The target is mitochondrial alpha-ketoglutarate-dependent dioxygenase alkB homolog 7, from the melanogaster group.

Target sequence: MLVLRRLASPGANFVGVRGRSLSLVEFAGQWSSLERRQFQANMRVICDFVTEKEEQRLIREIEPHISRLPYESSHWDDAIHGYREVERKKWTPHSRAVLDRVSREACGGHVLPFVHVLDLAEVGMVKPHVDSTRFCGHTIAGISLLSDCVMRLKRATKDTVGHSADVLLPRRSLYIMSHLARYEFTHEILVGEQSRFREYPVKRSRRISIICRTEP

Starting nanobody, numbered sequentially along its chain: QVQLVESGGGLVQAGDSLRLSCAASGRTRSIYVDGWFRQALGKEREFVAVITSSFGITYYTDSVKGRFTISRDNAKNTVYLQMNSLKPEDTAVYYCARNSGPFWNFDFGTGDFKYWGQGTQVTVSS

Structure prediction before any mutation:
């Protein structure tokens, strides 16, 4: 992934674990310095949050439950395409240890006991949305497995000149979307030709995300 | 592809109990929400109660909390609404509904539910 390393040029930064420093947010539109700082405080990405072994164990645990389901699809009015999903409460000790790390890093004590697992096919996408406040409080945290992807966030106001931010979510990273980013921005997962970061392609393959949410 | 059939409506006196049933058939997703809505004469259809397919999490509109209980029998693919201490203002056509959209994109509005039953009348006399 030489393209991604070039995007991490001098002066760029990210919130990371394991000593890596990358700028994973690309702002577009009219942003003040204050707005950028507020967004970045509320949209964090921690690279290499899980190891390759942890990813393999998580996938092995998830696959029997989710692979039995067909992918859902729609051609004209669906908010999401090429997806399947499950919710799980029971996890092996190894997986529980990973989920406990997510809770400590992102969720501040009151994580919903059920964990959402979303499987996007290679052509699968999530259209712009804001998560329901009935099922989710102030923070959403997701582990990205199997694929890199680009999450696009746009201001959910009626403003015709909106802010947008493209956030790179590397494979095995944790994103933490809270407060401002969680409530005031729509988010979507890009696919195909739109899956680019700083003008470079970000190849989408099948992506599994493990999503923890705070209590509403 | 999902069909919903309500039953159990009727005429009762204030203070009585009534149990509504909603039998579902057709293709089922792993994550979905079943709900009861009601529509009184001259009013818009309103949310009453919902239950999630996973872990049975429930939500109620304020006017029915403590009196109504939504439950689900997975073996029969049937959702129930136990209505206790009925009041004349509970008079309405009650509709069973199921969503089919993604879990996070769900806010208990009528637009979030794709599948609806025919409705069953509940009339509570004073």
């Amino acid at each position: 992934m030489l393209v991604l390393r070039r995007l991490a040029s001098p002066g760029a930064n990210f919130v990371g674990v394991r000593g890596r420093s990358l700028s994973l947010v690309e702002f577009a539109g009219q942003w003040s310095s204050l707005e950028r700082r507020q967004f970045q405080a509320n949209m964090r990405v921690i690279c290499d949050f899980v190891t390759e072994k942890e990813e393999q164990r998580l996938i092995r645990e998830i696959e029997p439950h989710i692979s039995r389901l067909p992918y859902e699809s729609s051609h004209w009015d669906d908010a999401i395409h090429g997806y399947r999903e499950v919710e799980r409460k029971k996890w092996t000790p190894h997986s529980r240890a990973v989920l406990d790390r997510v809770s400590r890093e992102a969720c501040g004590g009151h994580v919903l006991p059920f964990v959402h697992v979303l499987d996007l096919a290679e052509v699968g996408m999530v259209k712009p949305h804001v998560d329901s406040t009935r099922f989710c409080g102030h923070t959403i945290a997701g582990i990205s497995l199997l694929s890199d992807c680009v999450m696009r966030l746009k201001r959910a106001t009626k403003d015709t000149v909106g802010h947008s931010a493209d956030v790179l979510l590397p494979r095995r990273s944790l994103y933490i979307m809270s407060h401002l980013a969680r409530y005031e921005f729509t988010h979507e997962i890009l696919v195909g030709e739109q899956s680019r970061f700083r003008e470079y392609p970000v190849k989408r393959s099948r992506r599994i995300s493990i999503i923890c949410r705070t209590e509403p | 592809q999902v069909q919903l059939v309500e039953s159990g409506g009727g005429l009762v006196q204030a203070g009585d109990s009534l149990r509504l049933s909603c039998a579902a058939s057709g293709r089922t997703r792993s994550i979905y929400v079943d709900g009861w809505f009601r529509q009184a004469l001259g009013k818009e259809r309103e949310f009453v109660a919902v239950i999630t397919s996973s872990f049975g999490i429930t939500y109620y509109t304020d006017s029915v909390k403590g009196r109504f209980t939504i439950s689900r029998d997975n073996a029969k693919n049937t959702v129930y609404l136990q209505m206790n201490s009925l009041k004349p203002e509970d008079t309405a056509v009650y509709y069973c509904a199921r969503n089919s959209g993604p879990f996070w994109n769900f806010d208990f509005g009528t637009g979030d539910f794709k599948y609806w039953g025919q409705g069953t009348q509940v009339t509570v006399s004073s």

All structures and binding effects described here are computed, not measured.

The first candidate places I31L and N99H in the starting design, and is predicted to shift binding favorably. In the binder's CDR1, Leu31 lies against target Glu85, Val86 and Glu87, just as isoleucine does, while CDR3 position 99 has no stable contact either way. Binder Ile57 gains target Phe135, and binder Phe103 loses Phe114 and Phe135. These contacts do not explain the gain. Both mutations carry forward.

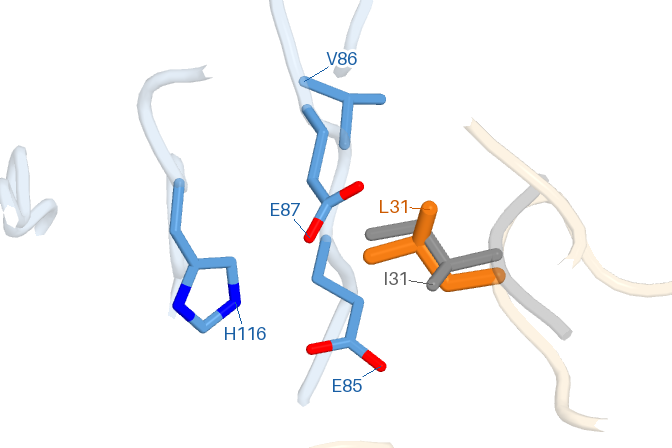
I31L beside target Glu85, Val86, Glu87 and His116, with the old side chain gray, the new one orange and target residues blue. These views use one predicted model apiece and draw its polar contacts as dashes; the description keeps to bonds found in a majority of the models.

L31R with S54V may render the binder far less potent, by prediction, than the best design so far. No reliable pose emerges, so only the old contacts can be read. CDR2 Ser54 hydrogen-bonds to target Glu87, which a valine side chain cannot do, and arginine brings length and charge to Leu31's packing site. Either could be responsible, and neither is kept.

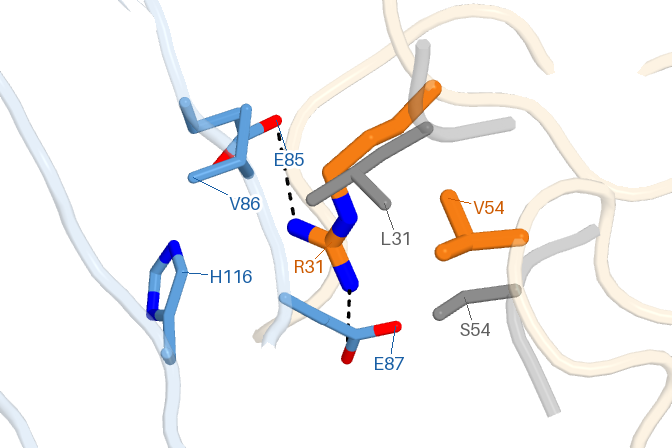
L31R and S54V near target Glu85, Val86, Glu87 and His116.

The R27M and S54I variant's affinity is estimated to be far lower than that of the best design so far, and its placement is uncertain. Beforehand, CDR1 Arg27 only grazes target Pro70. Suspicion therefore falls more on binder position 54, where a branched hydrocarbon again replaces the hydroxyl available to target Glu87. The pair is dropped.

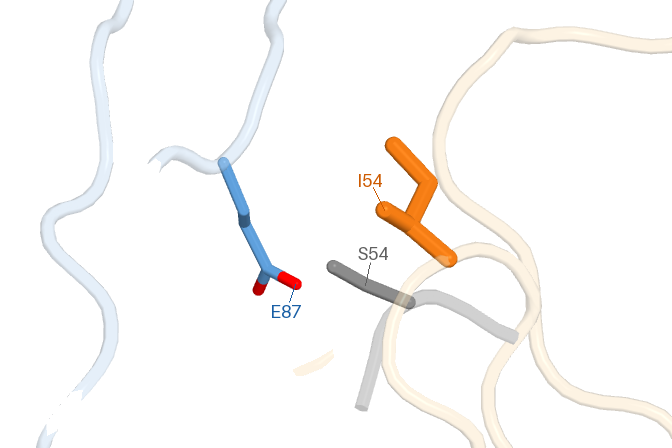
S54I next to target Glu87.

Applied to the best design so far, L31Y with G111L strongly disfavors predicted binding and is discarded. The complex cannot be modelled with confidence. Tyrosine may be too bulky where binder Leu31 meets the target strand from Glu85 to Glu87. CDR3 Gly111 has no lasting target contact, but leucine there could restrict the loop's shape.

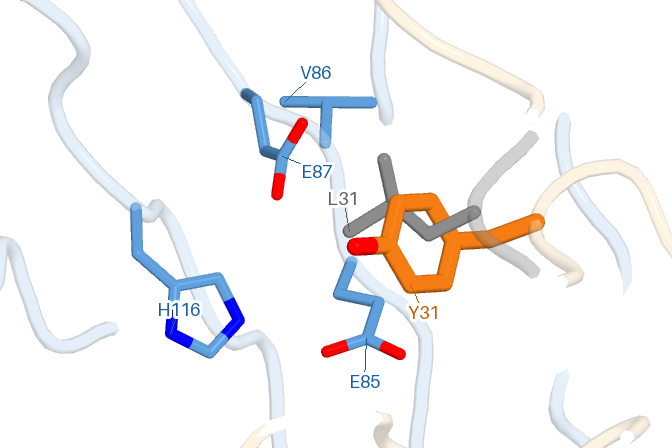
L31Y with target Glu85, Val86, Glu87 and His116.

According to the prediction, L31N and I57Y make the binder much worse at holding the target. Again there is no dependable pose. Polar asparagine may pack less well than Leu31, and tyrosine may not fit where CDR2 Ile57 rests on target Phe114 and Phe135. The binder keeps both aliphatic residues.

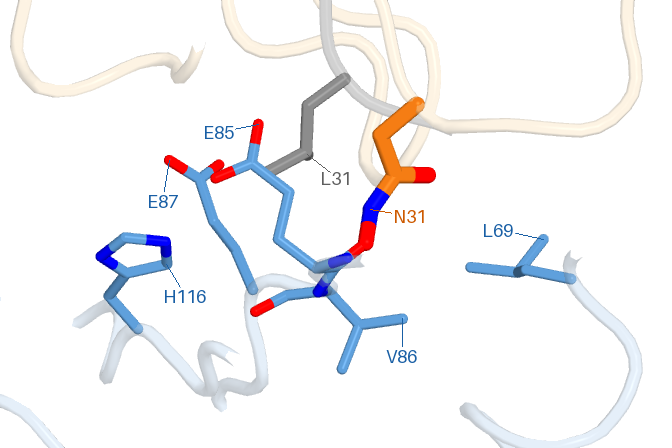
L31N among target Leu69, Glu85, Val86 and Glu87.

S100G and W104Y, when placed in the best design so far, favorably shift computed binding. In CDR3, Tyr104 retains tryptophan's packing against target His116 and Arg213 and its backbone hydrogen bond with Ser132. It adds contact with target Phe135 and a hydrogen bond to Glu87, suggesting that a smaller ring with a hydroxyl suits this partly aromatic, partly charged site. Binder Gly100 brushes target Tyr83, where serine has no steady contact, and may help the loop adjust. Binder Arg29 gains a salt bridge to target Glu85, while binder Ser30 loses its bond to that residue's backbone. The mutations share the credit and carry forward.

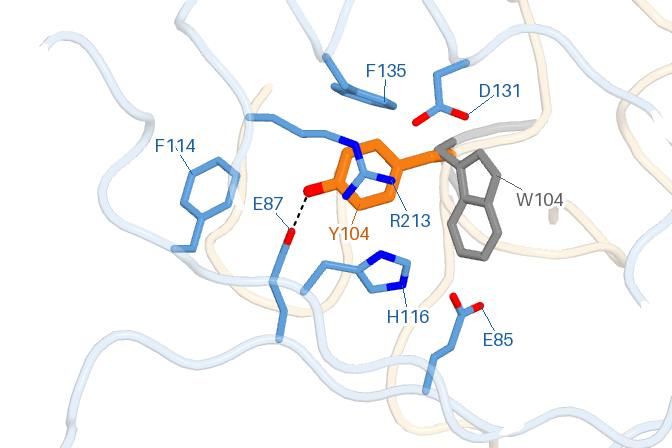
W104Y surrounded by target Glu87, His116, Phe135 and Arg213.

V33P with F113G is expected to render the binder far less potent than the best design so far. CDR1 Val33 touches target Phe135 and proline does not, while CDR3 position 113 has no regular target partner in either form. The pose shifts, and binder Arg27 and Arg29 lose contacts with target Glu72. Proline's backbone constraint or the missing phenyl ring may disturb the support for the loops. Neither mutation stays.

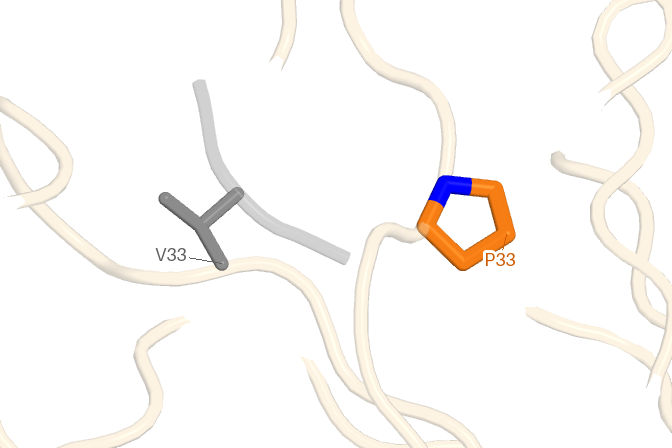
V33P with the old binder laid onto the new pose, and no target residue close enough to draw.

The F55V and P102I variant's affinity is estimated to be lower than that of the best design so far. CDR2 Phe55 spans target Glu87, Lys89 and Phe114, whereas valine reaches only Phe114. CDR3 Ile102 keeps proline's contacts with target Tyr83 and Val126 and adds Leu118. The lost aromatic surface, or the loss of proline's rigidity, may outweigh that addition. The candidate is set aside.

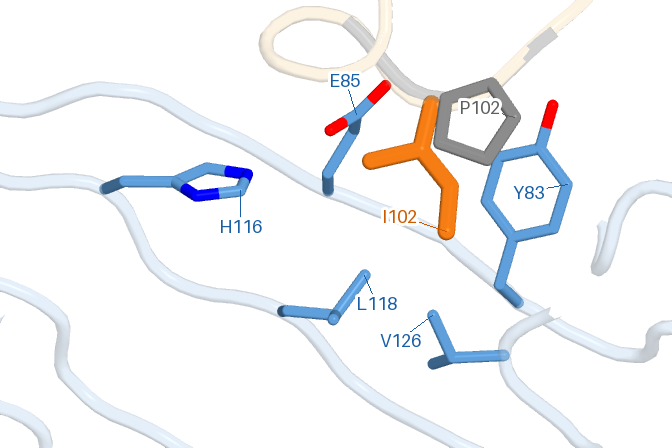
P102I near target Tyr83, Leu118 and Val126.

Applied to the best design so far, R27E with G101Q is roughly binding-neutral in the prediction. Glutamate gives up binder Arg27's salt bridge to target Glu72, its hydrogen bond to the Tyr71 backbone and its packing with Pro70. CDR3 Gln101, like glycine, only skims target Tyr83. New contacts, including binder Thr28 with target Pro70 and binder Phe108 with target Phe135, may compensate. Arg27 appears dispensable, but the pair is not adopted.

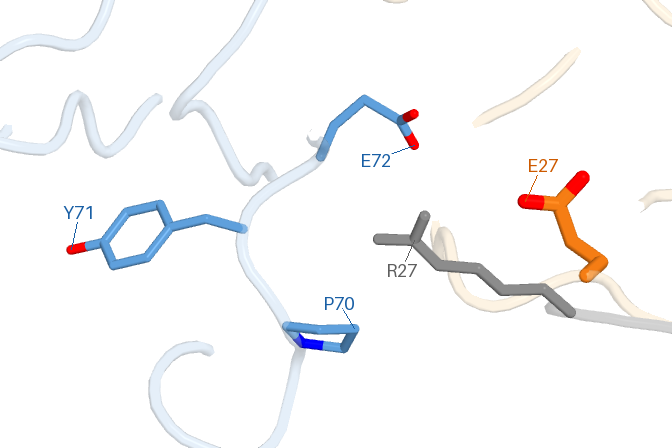
R27E beside target Pro70, Tyr71 and Glu72.

According to the prediction, F55I and F106Q make the binder far worse at holding the target. Binder Ile55, like valine, keeps target Phe114 but loses Glu87 and Lys89. CDR3 Gln106 preserves the backbone bond to target Ser132 and still meets Phe135, though an amide is probably a poorer partner for that ring than phenylalanine. Either lost ring could matter, and both phenylalanines are retained.

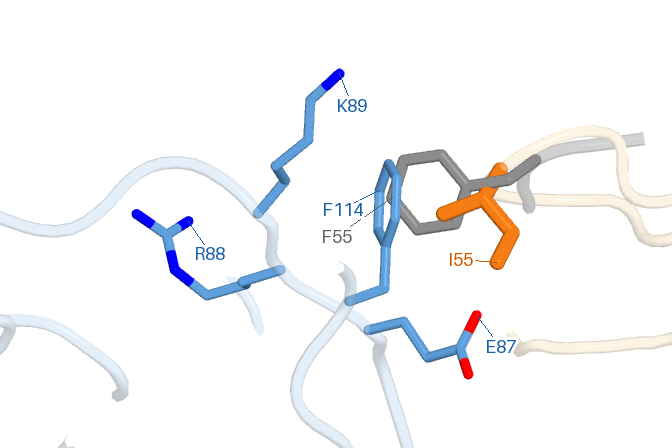
F55I with target Glu87, Arg88, Lys89 and Phe114.

Y104D and F106Y, placed in the best design so far, shift predicted binding very unfavorably. With no trustworthy pose, the new contacts are unknown. Aspartate removes the binder ring that lies against target His116, Phe135 and Arg213, and could put a negative charge near Glu87. The effect of the added hydroxyl at binder position 106 cannot be separated. Both are dropped.

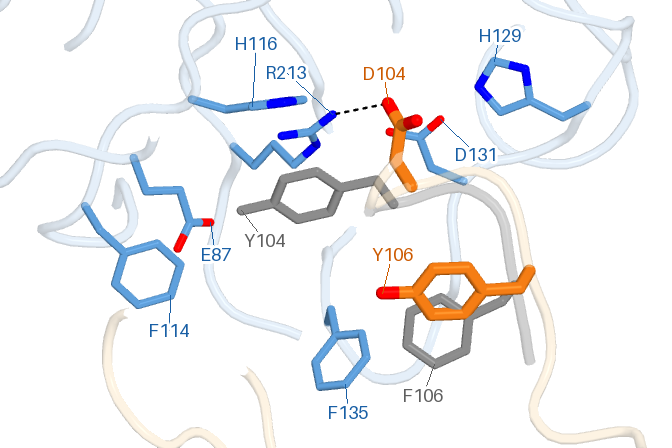
Y104D and F106Y among target Glu87, His116, His129, Asp131, Phe135 and Arg213.

Y104D with K114Y may render the binder far less potent than the best design so far, the calculation suggests. The pose moves, and binder Asp104 is left with only a glancing contact to target Ser132. CDR3 Lys114 leans on target Trp76, a contact that tyrosine loses. Y104D is common to this candidate and the previous one, which points toward the aspartate without isolating it. Neither mutation is kept.

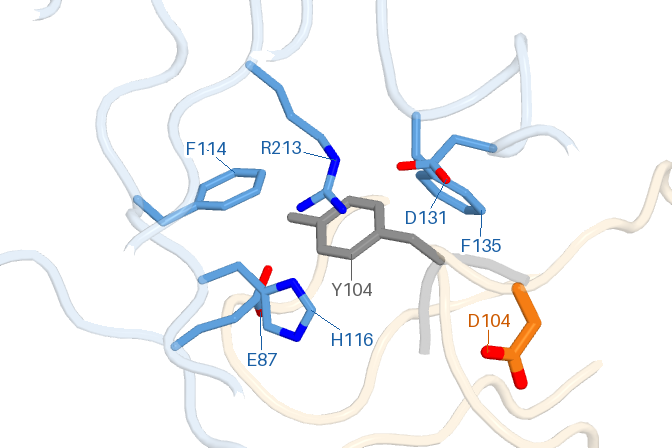
Y104D near target Glu87, His116, Asp131, Phe135 and Arg213.

The F103L and N105S variant's affinity is estimated to be higher than that of the best design so far. In CDR3, Leu103 keeps the backbone hydrogen bond to target Glu85 but gives up Phe135, and Ser105 sits against target His129 as asparagine does. Elsewhere, binder Ser30 regains its bond to the target Glu85 backbone, and binder Ser54 and Ile57 regain packing with target Glu87 and Phe135, respectively. The smaller side chains may let the other loops settle closer. Both mutations carry forward.

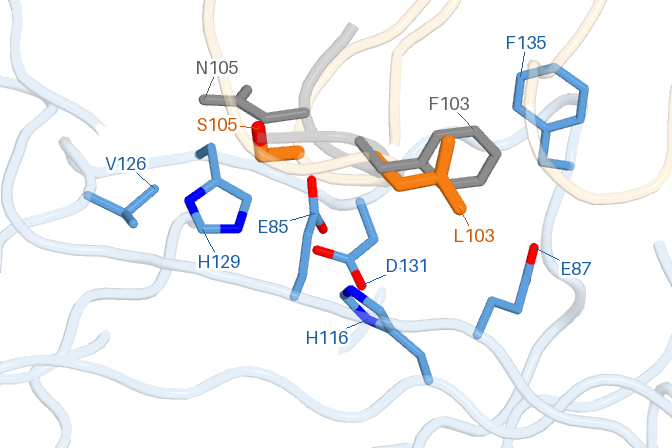
F103L and N105S with target Glu85, Glu87, His129 and Phe135.

Applied to the best design so far, L31Y with F106W strongly disfavors modelled binding. Binder Tyr31 keeps target Glu85 and Val86 but loses Glu87. Binder Trp106 still touches target Phe135 but lacks the backbone bond with Ser132. The newly regained contacts of binder Ser30 and Ser54 also disappear, as if the larger rings push the surfaces out of register. The pair is discarded.

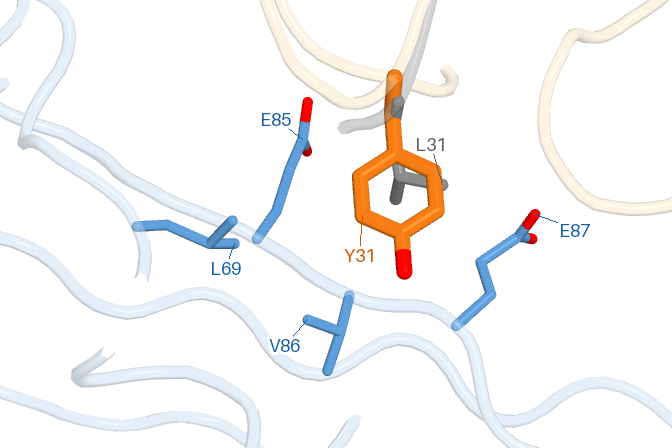
L31Y beside target Leu69, Glu85, Val86 and Glu87.

The best design overall carries I31L, N99H, S100G, F103L, W104Y and N105S. It is predicted to bind far better than the starting nanobody, with moderate confidence in the modelled interface.

Final sequence: QVQLVESGGGLVQAGDSLRLSCAASGRTRSLYVDGWFRQALGKEREFVAVITSSFGITYYTDSVKGRFTISRDNAKNTVYLQMNSLKPEDTAVYYCARHGGPLYSFDFGTGDFKYWGQGTQVTVSS

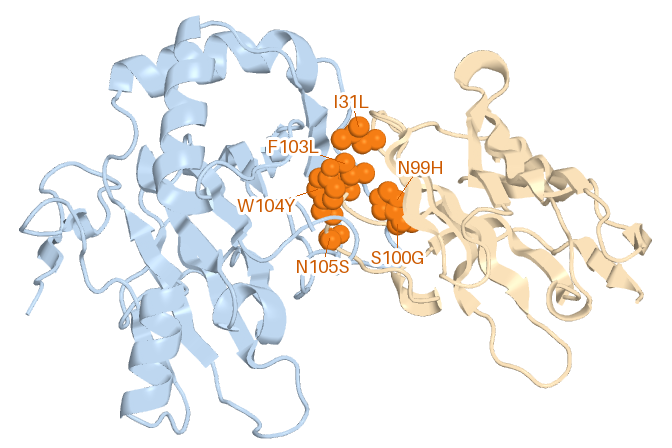
The whole final complex, with the target pale blue, the binder pale orange and side chains that differ from the start as orange spheres.

The predictions favor a binder that covers the target's Glu85 to Glu87 strand and its Ser132 to Phe135 loop together. Binder Tyr104 links them, offering a hydroxyl to target Glu87 and a ring to His116, Phe135 and Arg213. Around it, the favored CDR3 has glycine at 100, proline at 102, modestly sized leucine and serine at 103 and 105, and phenylalanine at 106, with backbone hydrogen bonds to target Glu85 and Ser132. In the other binder loops, the predictions favor aliphatic Leu31 on the strand, small polar Ser54 at target Glu87, and aromatic Phe55 with aliphatic Ile57 over target Phe114. Binder Arg27's salt bridge seems less important.

The predictions argue against aspartate at binder position 104, branched hydrocarbons at 54, smaller aliphatics at 55, bulky or polar residues at 31, and glutamine, tyrosine or tryptophan at 106. They also disfavor changes that may unsettle the loops, such as V33P with F113G. Every candidate changes two positions at once, so each single-position preference remains an inference.